# Reshaping an antibody Fv against a glutaredoxin

The target is glutaredoxin from Pseudonocardiaceae.

Target sequence: MHQVTVMTRQGCPACERAERDVARICAEVGAEWAACDVDTDPEWRAEYGDRVPVILVDGAEHGYWSVEEDRLRRALA

Starting Fv, numbered sequentially along each chain: VH: QVQLQQSGADLVRPGASVKLSCTASGFTFTMHDIHWVKQRPEQGLEWIGRIYPGNGDTKYAPKFQDKATLTADTSSNTAYLQLSSLTSEDTAVYYCGRDHNFASWGQGTTLTVSS VL: DIVMTQSQKLMSTSVGDRVSITCKASQIIGTKLAWYQQKPGQSPKPLIYLADLRQTGVPDRFTGSGSGTDFTLTINNVQSDDLADYFCLQTYSKPLTFGAGTKLELK

Co-folded model of the target and the binder:
Amino acid sequence: MHQVTVMTRQGCPACERAERDVARICAEVGAEWAACDVDTDPEWRAEYGDRVPVILVDGAEHGYWSVEEDRLRRALA
Amino acid sequence: QVQLQQSGADLVRPGASVKLSCTASGFTFTMHDIHWVKQRPEQGLEWIGRIYPGNGDTKYAPKFQDKATLTADTSSNTAYLQLSSLTSEDTAVYYCGRDHNFASWGQGTTLTVSS
Amino acid sequence: DIVMTQSQKLMSTSVGDRVSITCKASQIIGTKLAWYQQKPGQSPKPLIYLADLRQTGVPDRFTGSGSGTDFTLTINNVQSDDLADYFCLQTYSKPLTFGAGTKLELK
């Protein structure tokens, strides 16, 4: 069972698109997902804040700025 | 299957405190927010706040800042809502939910504060 | 705080009808809007998230639409099992805020 996390920021159109793609893909393959606001944790802001959206799979960075659907689906297989 | 199992109904006196629980299963507890809401028939649903069990970070709605305390115990996968200085206005059904989209809801805990 | 307004508190309908329940935000929230169904004595049931994405297991006669400030939940071919309260939630900013709800009842 895989977990996808989208590191996001308020007012970020690319983050909204990534969240929608992750939500759809995770529903189709049966993976869990969450969105985390980088501005609520200083460590998240420092690590991810300049590159949102960042996509993590099982806590490990998988990609950023956009969701590459085929690549994400393979990581969740 | 994601589950949020809440503690049973409680009857308490004004001025007391109460601690409501929400036990999670079917997902990684430390990687998701747990949110709390209050529901009263005439007042609708009100967001109390949320906790991220992975680091203990909390955020509260301003009206609940001095009323509610959110904690989590990662060894038992349980989130807690503590309500202090209870009044009749605290009589409500309280729900926990996973993440800000509330894709999963607990079954609710009815709290009655009787004077 | 972002105010979510559901202007219709009560809507009467018949089985087979198409109904639209609206929700208006007091400021632009993008697509950060969810819809829930609640029946007496039960916890809310998620229907739609991110304005138009259907939760797993929700029949396709439930559709969400809108962005910005104006959002709609549409129920096609209303069934008796759809008689419930429906409310929206904005997930754009904290505090998260709910609409007051729209009760759907049978004529």
């Amino acid at each position: 069972m895989h977990q996808v996390t989208v590191m996001t920021r308020q007012g970020c159109p690319a983050c909204e698109r990534a969240e929608r793609d992750v939500a759809r893909i995770c529903a189709e393959v049966g993976a869990e997902w969450a969105a985390c606001d980088v501005d609520t944790d200083p460590e998240w802001r420092a690590e991810y804040g300049d590159r949102v959206p960042v996509i993590l799979v099982d806590g490990a960075e998988h990609g950023y700025w956009s969701v590459e659907e085929d690549r994400l689906r393979r990581a969740l297989a | 299957q994601v589950q949020l199992q809440q503690s049973g109904a409680d009857l308490v006196r004004p001025g007391a405190s109460v601690k409501l629980s929400c036990t999670a299963s079917g997902f990684t507890f430390t990687m998701h927010d747990i949110h709390w809401v209050k529901q009263r028939p005439e007042q609708g649903l009100e967001w109390i706040g949320r906790i991220y069990p992975g680091n203990g970070d909390t955020k509260y709605a301003p009206k609940f800042q001095d009323k509610a305390t959110l904690t989590a115990d990662t060894s038992s996968n349980t989130a807690y809502l503590q309500l202090s200085s209870l009044t009749s206005e605290d009589t409500a059904v309280y729900y926990c939910g996973r993440d800000h989209n509330f894709a999963s809801w607990g079954q609710g805990t009815t709290l009655t504060v009787s004077s | 705080d972002i105010v979510m307004t559901q202007s219709q508190k009560l809507m009467s309908t018949s089985v087979g009808d198409r109904v639209s329940i609206t929700c208006k935000a007091s400021q632009i929230i993008g697509t950060k809007l969810a819809w829930y169904q609640q029946k007496p004595g039960q916890s809310p049931k998620p229907l739609i998230y991110l304005a138009d994405l259907r939760q797993t297991g929700v029949p396709d006669r439930f559709t969400g639409s809108g962005s910005g400030t104006d959002f709609t939940l549409t129920i096609n071919n209303v069934q008796s099992d759809d008689l419930a309260d429906y409310f929206c939630l904005q997930t754009y900013s904290k505090p998260l805020t709910f609409g007051a709800g729209t009760k759907l009842e049978l004529k």

All structures and effects on binding described here come from a prediction model, not from laboratory measurement.

## 1. Heavy R98L and light L53I

The mutant carrying heavy R98L and light L53I ranks worse than the starting design, which remains the working design. Originally, heavy R98 in CDR-H3 forms a salt bridge with target E32, and light L53 in CDR-L2 lies against target R20. The mutant cannot be placed reliably. Leucine cannot pair with a carboxylate, a plausible cost, but the branched isoleucine may also contribute.

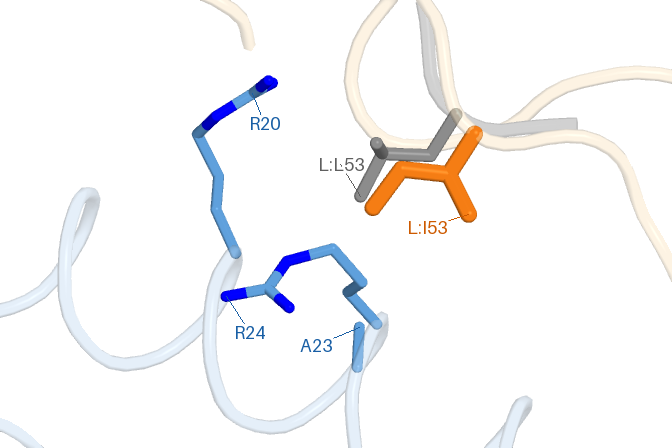
Light L53I beside target R20, A23 and R24, with the old side chain gray, the new one orange and target residues blue. The close-ups each come from a single predicted structure, whose polar contacts are dashed; the discussion ignores those that don't recur across predictions.

## 2. Light Y92S

With light Y92S, the modelled interface deteriorates sharply, and the replacement is dropped. The CDR-L3 tyrosine rests against Q10 in a target loop, whereas the serine mutant has no dependable pose. Serine keeps a hydroxyl but loses the ring, suggesting that reach and a broad contact surface matter here.

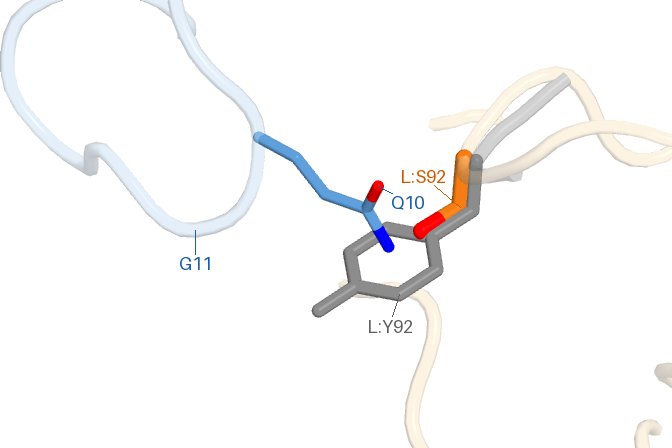
Light Y92S near target Q10 and G11, with the mutant laid onto the earlier design's pose.

## 3. Light L50H

Light L50H scores about level with the working design and is not adopted. The CDR-L2 leucine lies against target E19 and R20, and its backbone hydrogen-bonds to R20. The histidine mutant docks differently, with light H50 just grazing target S66. A similar result in another pose says little about how histidine suits the original site.

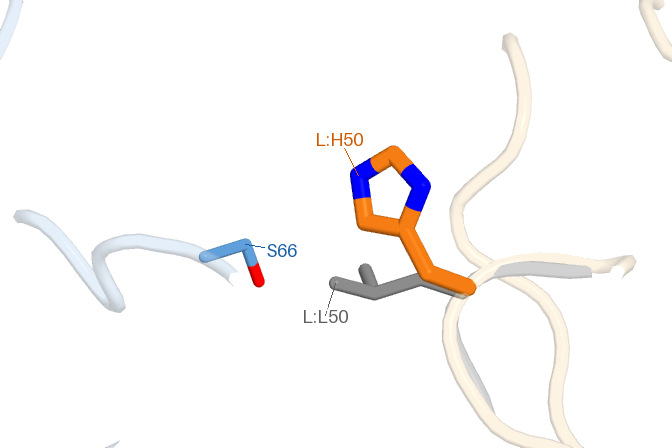
Light L50H near target S66, with the old binder laid onto the new pose.

## 4. Heavy F102H

Heavy F102H is computed to be strongly favorable, and this mutant becomes the working design. The CDR-H3 phenylalanine had no consistent contact with the target. Histidine sits against W33, on a target strand, and forms hydrogen bonds to it, including to its backbone. The likely advantage is a flat ring that also carries polar nitrogens.

Elsewhere, heavy N101 gains contact with target W33 and a hydrogen bond to target E19, and heavy R50 hydrogen-bonds to target T40. Light L50 loses its packing against target R20.

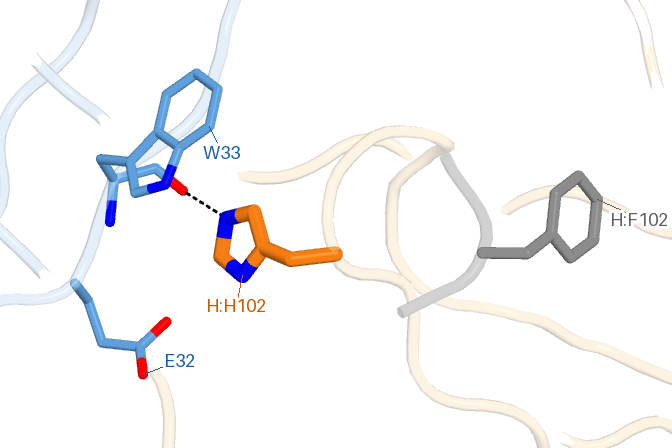
Heavy F102H beside target E32 and W33, with the old binder laid onto the new pose.

## 5. Heavy M31E and heavy R98Y

Combining heavy M31E with heavy R98Y makes the modelled interaction much weaker, so neither is kept. In CDR-H1, glutamate preserves methionine's contact with target Q3 and adds a hydrogen bond. Heavy Y98, however, only brushes target E32, the arginine's former salt-bridge partner.

Heavy T28 and H32 gain hydrogen bonds to target E32, while heavy H32 loses packing against target Q3 and heavy R50 releases target T40. Neutral hydrogen bonds may be a poor substitute for the charge pair, though the two replacements are not separated.

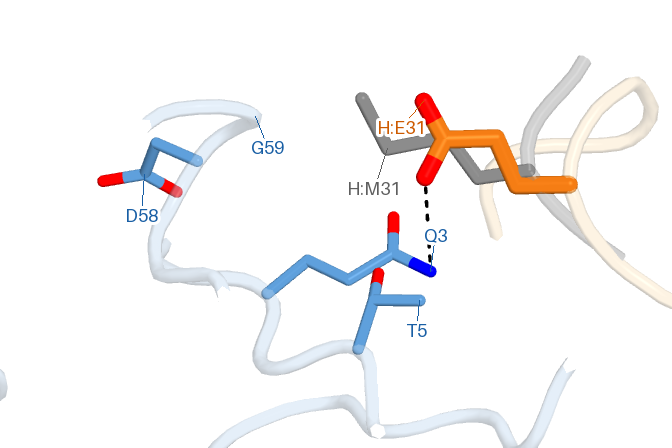
Heavy M31E among target Q3, T5, D58 and G59.

## 6. Heavy H102D and light K32L

The mutant with heavy H102D and light K32L scores far below the working design and is discarded. It gives up the histidine that engages target W33 and the CDR-L1 lysine that forms a salt bridge with target E19, and no trustworthy pose emerges. Aspartate would bring negative charge near target E32, while leucine leaves target E19 without its partner. Either could be responsible.

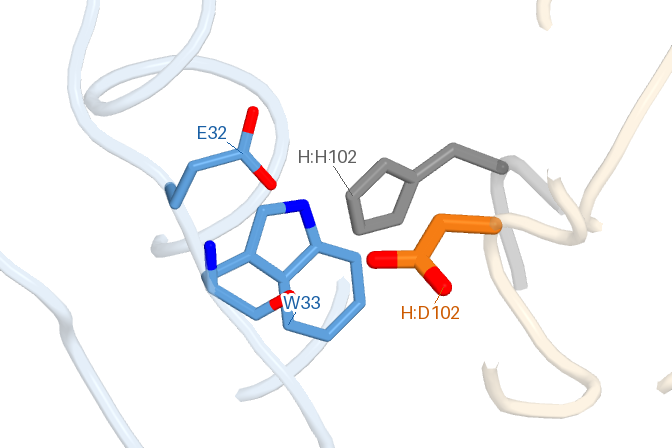
Heavy H102D near target E32 and W33, with the mutant laid onto the earlier design's pose.

## 7. Heavy T28I and heavy R50T

With heavy T28I and heavy R50T, the modelled interface improves, and both enter the working design. In CDR-H1, the isoleucine lightly touches target Q3, where threonine had no stable contact. In CDR-H2, heavy T50 gives up arginine's hydrogen bond to target T40.

Light L50 regains packing against target R20 and light Y92 reaches target G11, but heavy D57 now lies near the similarly charged target D41. The local contacts do not explain the gain, which may reflect a small resettling of the Fv.

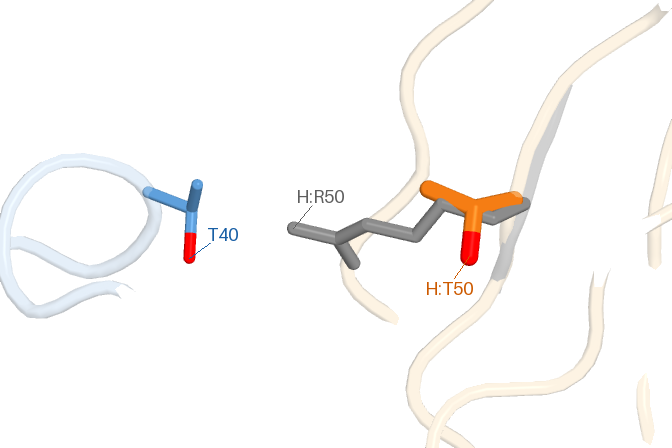
Heavy R50T beside target T40.

## 8. Light D52E and light S93N

Light D52E together with light S93N ranks far worse, leaving the working design unchanged. Glutamate retains the CDR-L2 salt bridge to target R20, and asparagine turns a faint CDR-L3 contact with target Q10 into a hydrogen bond. Meanwhile, light T31 loses its backbone hydrogen bond to target E16, and light Y92 leaves target G11. The longer side chains may nudge their neighbors out of place, but these modest changes hardly account for so large a drop.

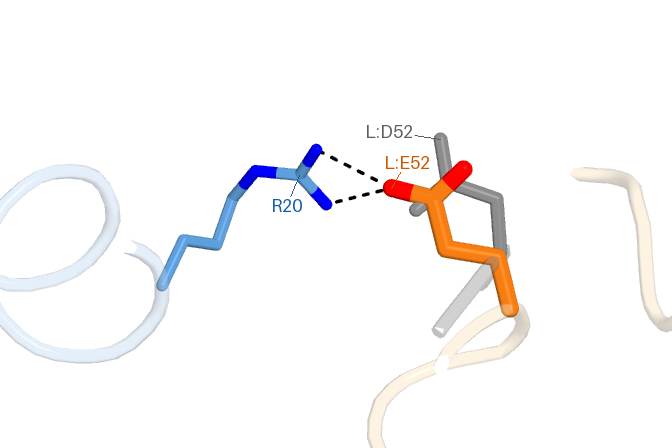
Light D52E beside target R20.

## 9. Heavy R98G and light G30P

Pairing heavy R98G with light G30P is computed to be strongly unfavorable, and the pair is set aside. Glycine abolishes the salt bridge to target E32. The CDR-L1 proline presses against target E16, which the original glycine only skimmed.

Light T31 and Y92 gain hydrogen bonds to target R20 and Q10, respectively. However, heavy N101 loses its bond to target E19, and packing disappears between heavy H32 and target Q3 and between light K32 and target E16. The missing positive charge is again a suspect, although both replacements also alter backbone flexibility.

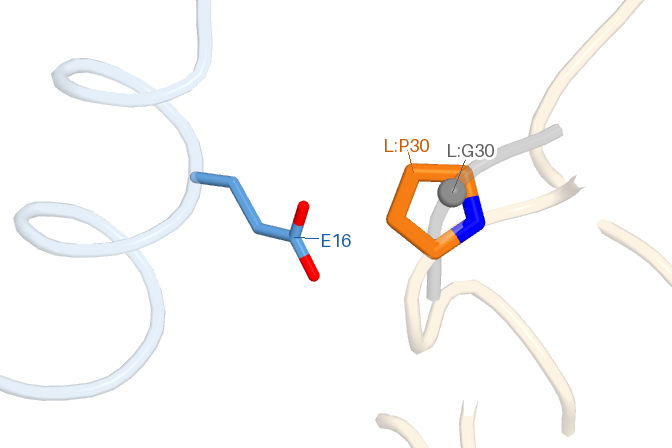
Light G30P beside target E16.

## 10. Heavy D57E

Heavy D57E ranks about the same as the working design, which keeps its aspartate. That CDR-H2 residue sits near target D41, while the longer glutamate instead grazes target T40. Heavy H32 also loses packing against target Q3. Moving the negative charge without removing it or finding a firm partner seems to achieve little.

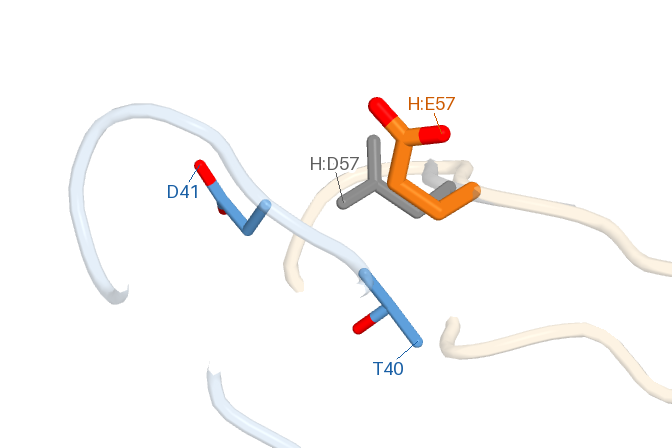
Heavy D57E near target T40 and D41.

## 11. Heavy T50R and heavy H102F

When heavy T50R and heavy H102F restore the original residues, the modelled interaction gets much weaker, so both are rejected. Arginine adds only a marginal contact with target T40, and phenylalanine loses the histidine's hold on target W33. Heavy N101 also disengages from target E19 and W33. Even the separation of heavy D57 from target D41 does not compensate. This largely mirrors mutant 4, where the histidine's contribution is isolated.

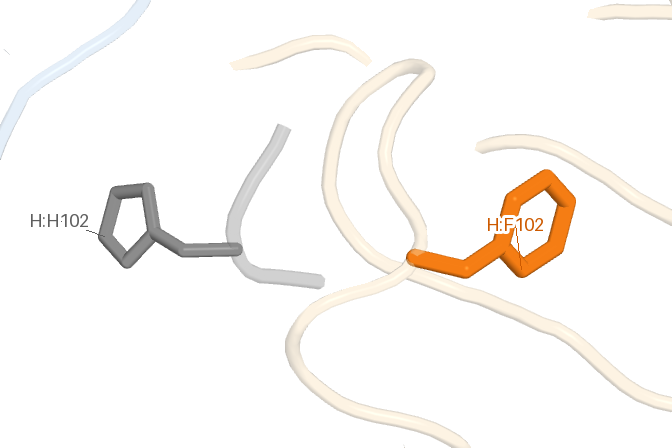
Heavy H102F, with the old binder laid onto the new pose and no target residue close enough to be drawn.

## 12. Light T31L and light L50P

The mutant bearing light T31L and light L50P scores far below the working design and is not carried forward. Light T31 in CDR-L1 had hydrogen-bonded to target E16, while light L50 lay against target E19 and R20 and bonded to R20 through its backbone. The new pose is too uncertain to interpret. Leucine lacks threonine's hydroxyl and proline constrains the backbone, so either could spoil the fit to this helix.

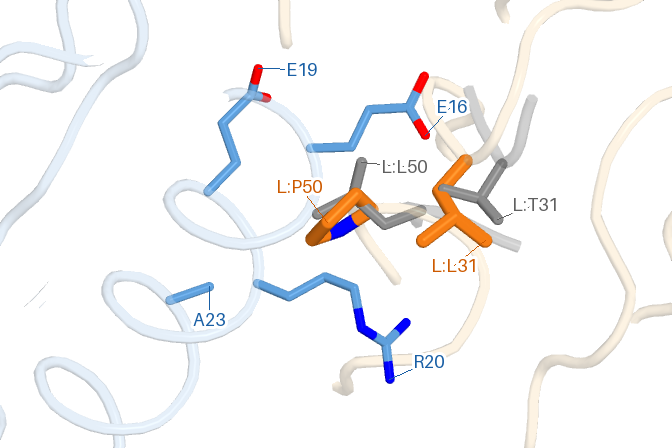
Light L50P and light T31L near target E16, E19, R20 and A23.

## 13. Heavy D57N and light L53F

Heavy D57N with light L53F ranks better, and this mutant takes over as the working design. Asparagine removes the negative charge near target D41 and hydrogen-bonds to the backbone of target T40. Phenylalanine spreads across target R20, A23 and R24, where leucine had only glancing contact with R20 and A23. Its ring plausibly suits the small alanine and the long arginine stems. Neither replacement is tested alone, so the credit belongs to the pair.

CDR-H3 also adjusts. Heavy H100 meets target W33, heavy N101 trades its bond to target E19 for the backbone of target A31, and heavy H102 bonds to target E32 while losing packing against W33. Light K32 loses packing against target E16.

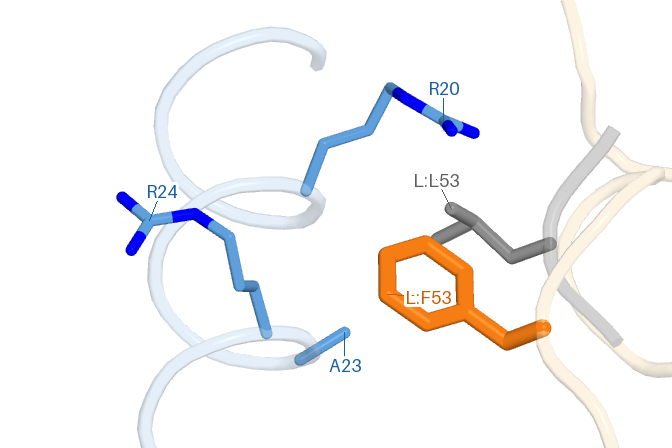
Light L53F beside target R20, A23 and R24.

## 14. Heavy R98K and heavy N101T

Heavy R98K plus heavy N101T scores roughly level, so the working design stands. Lysine preserves the salt bridge to target E32, consistent with charge mattering more than arginine's exact shape. Threonine loses asparagine's bond to the target A31 backbone and only skims target E19 and W33.

Heavy H102 re-engages target W33 as heavy H100 and light Y49 withdraw from it, and heavy D99 approaches the similarly charged target E32. Gains and losses may roughly cancel.

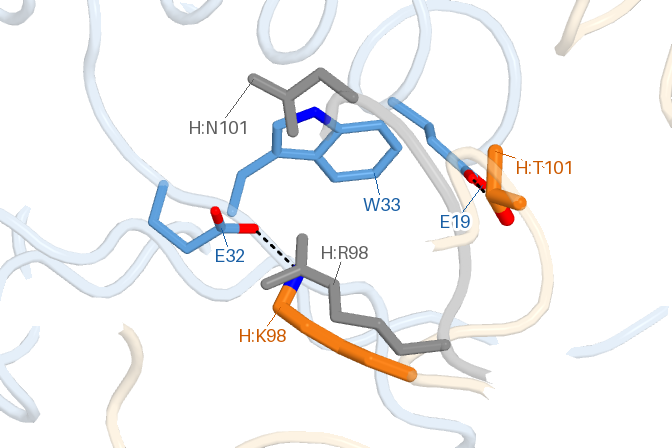
Heavy N101T and heavy R98K near target E19, E32 and W33, with the old binder laid onto the new pose.

## 15. Heavy N55Y and light D52R

With heavy N55Y and light D52R, the modelled interface deteriorates severely, and neither is retained. Heavy N55 in CDR-H2 had hydrogen-bonded to target D41, and light D52 had formed a salt bridge with target R20. The mutant yields no reliable placement. Arginine facing arginine would probably repel, and tyrosine may be too bulky for asparagine's site, but their effects cannot be told apart.

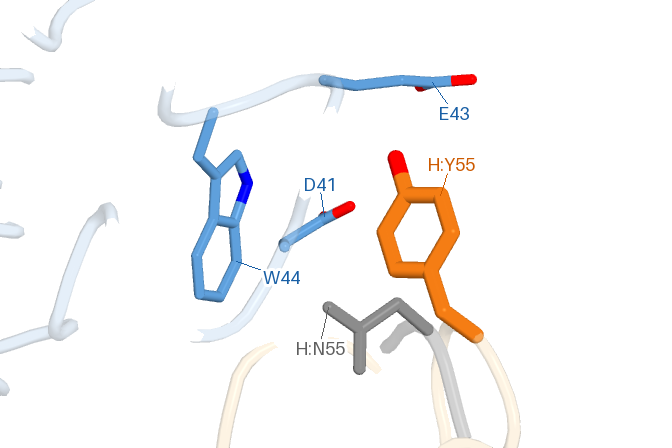
Heavy N55Y near target D41, E43 and W44, with the mutant laid onto the earlier design's pose.

## The resulting design

The best design is mutant 13, carrying heavy T28I, R50T, D57N and F102H with light L53F. It ranks far better than the start, and its interface is predicted with confidence.

Its sequence: VH: QVQLQQSGADLVRPGASVKLSCTASGFIFTMHDIHWVKQRPEQGLEWIGTIYPGNGNTKYAPKFQDKATLTADTSSNTAYLQLSSLTSEDTAVYYCGRDHNHASWGQGTTLTVSS VL: DIVMTQSQKLMSTSVGDRVSITCKASQIIGTKLAWYQQKPGQSPKPLIYLADFRQTGVPDRFTGSGSGTDFTLTINNVQSDDLADYFCLQTYSKPLTFGAGTKLELK

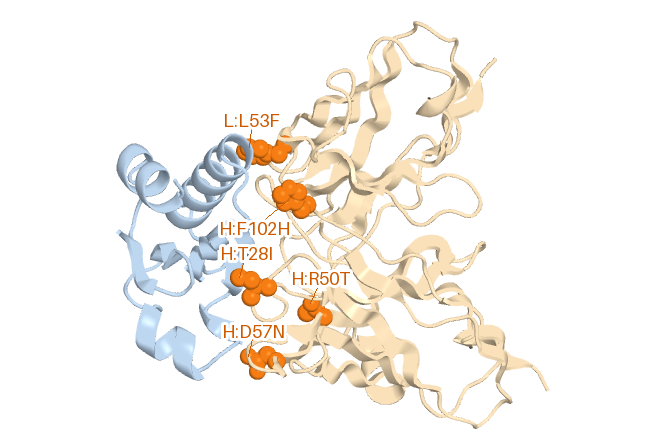
The whole complex, with the target pale blue, the binder pale orange and side chains that differ from the start as orange spheres.

## What this target wants from a binder

Along the target strand bearing E32 and W33, the predictions favor a positive side chain at heavy 98 and a polar ring at heavy 102. Histidine there is the clearest single gain, although its partner shifts between W33 and E32. Heavy H100 and N101 and light Y49 and L50 surround target W33.

Along the target helix from E16 to R24, the favored design offers a hydroxyl at light 31 for E16, lysine at light 32 for E19, aspartate at light 52 for R20, and an aromatic ring at light 53. Light Y92 supplies another ring against target Q10. Near target T40 and D41, neutral amides at heavy 55 and 57 provide hydrogen bonds. Heavy M31, H32 and Y52 also contact the target, but their contributions are never isolated.

The predictions disfavor serine at light 92 and phenylalanine at heavy 102. On the weaker evidence of paired replacements, they also argue against neutralizing heavy 98 or light 32, making heavy 102 acidic, lengthening or reversing the charge of light D52, enlarging heavy N55, and putting proline at light 30 or 50.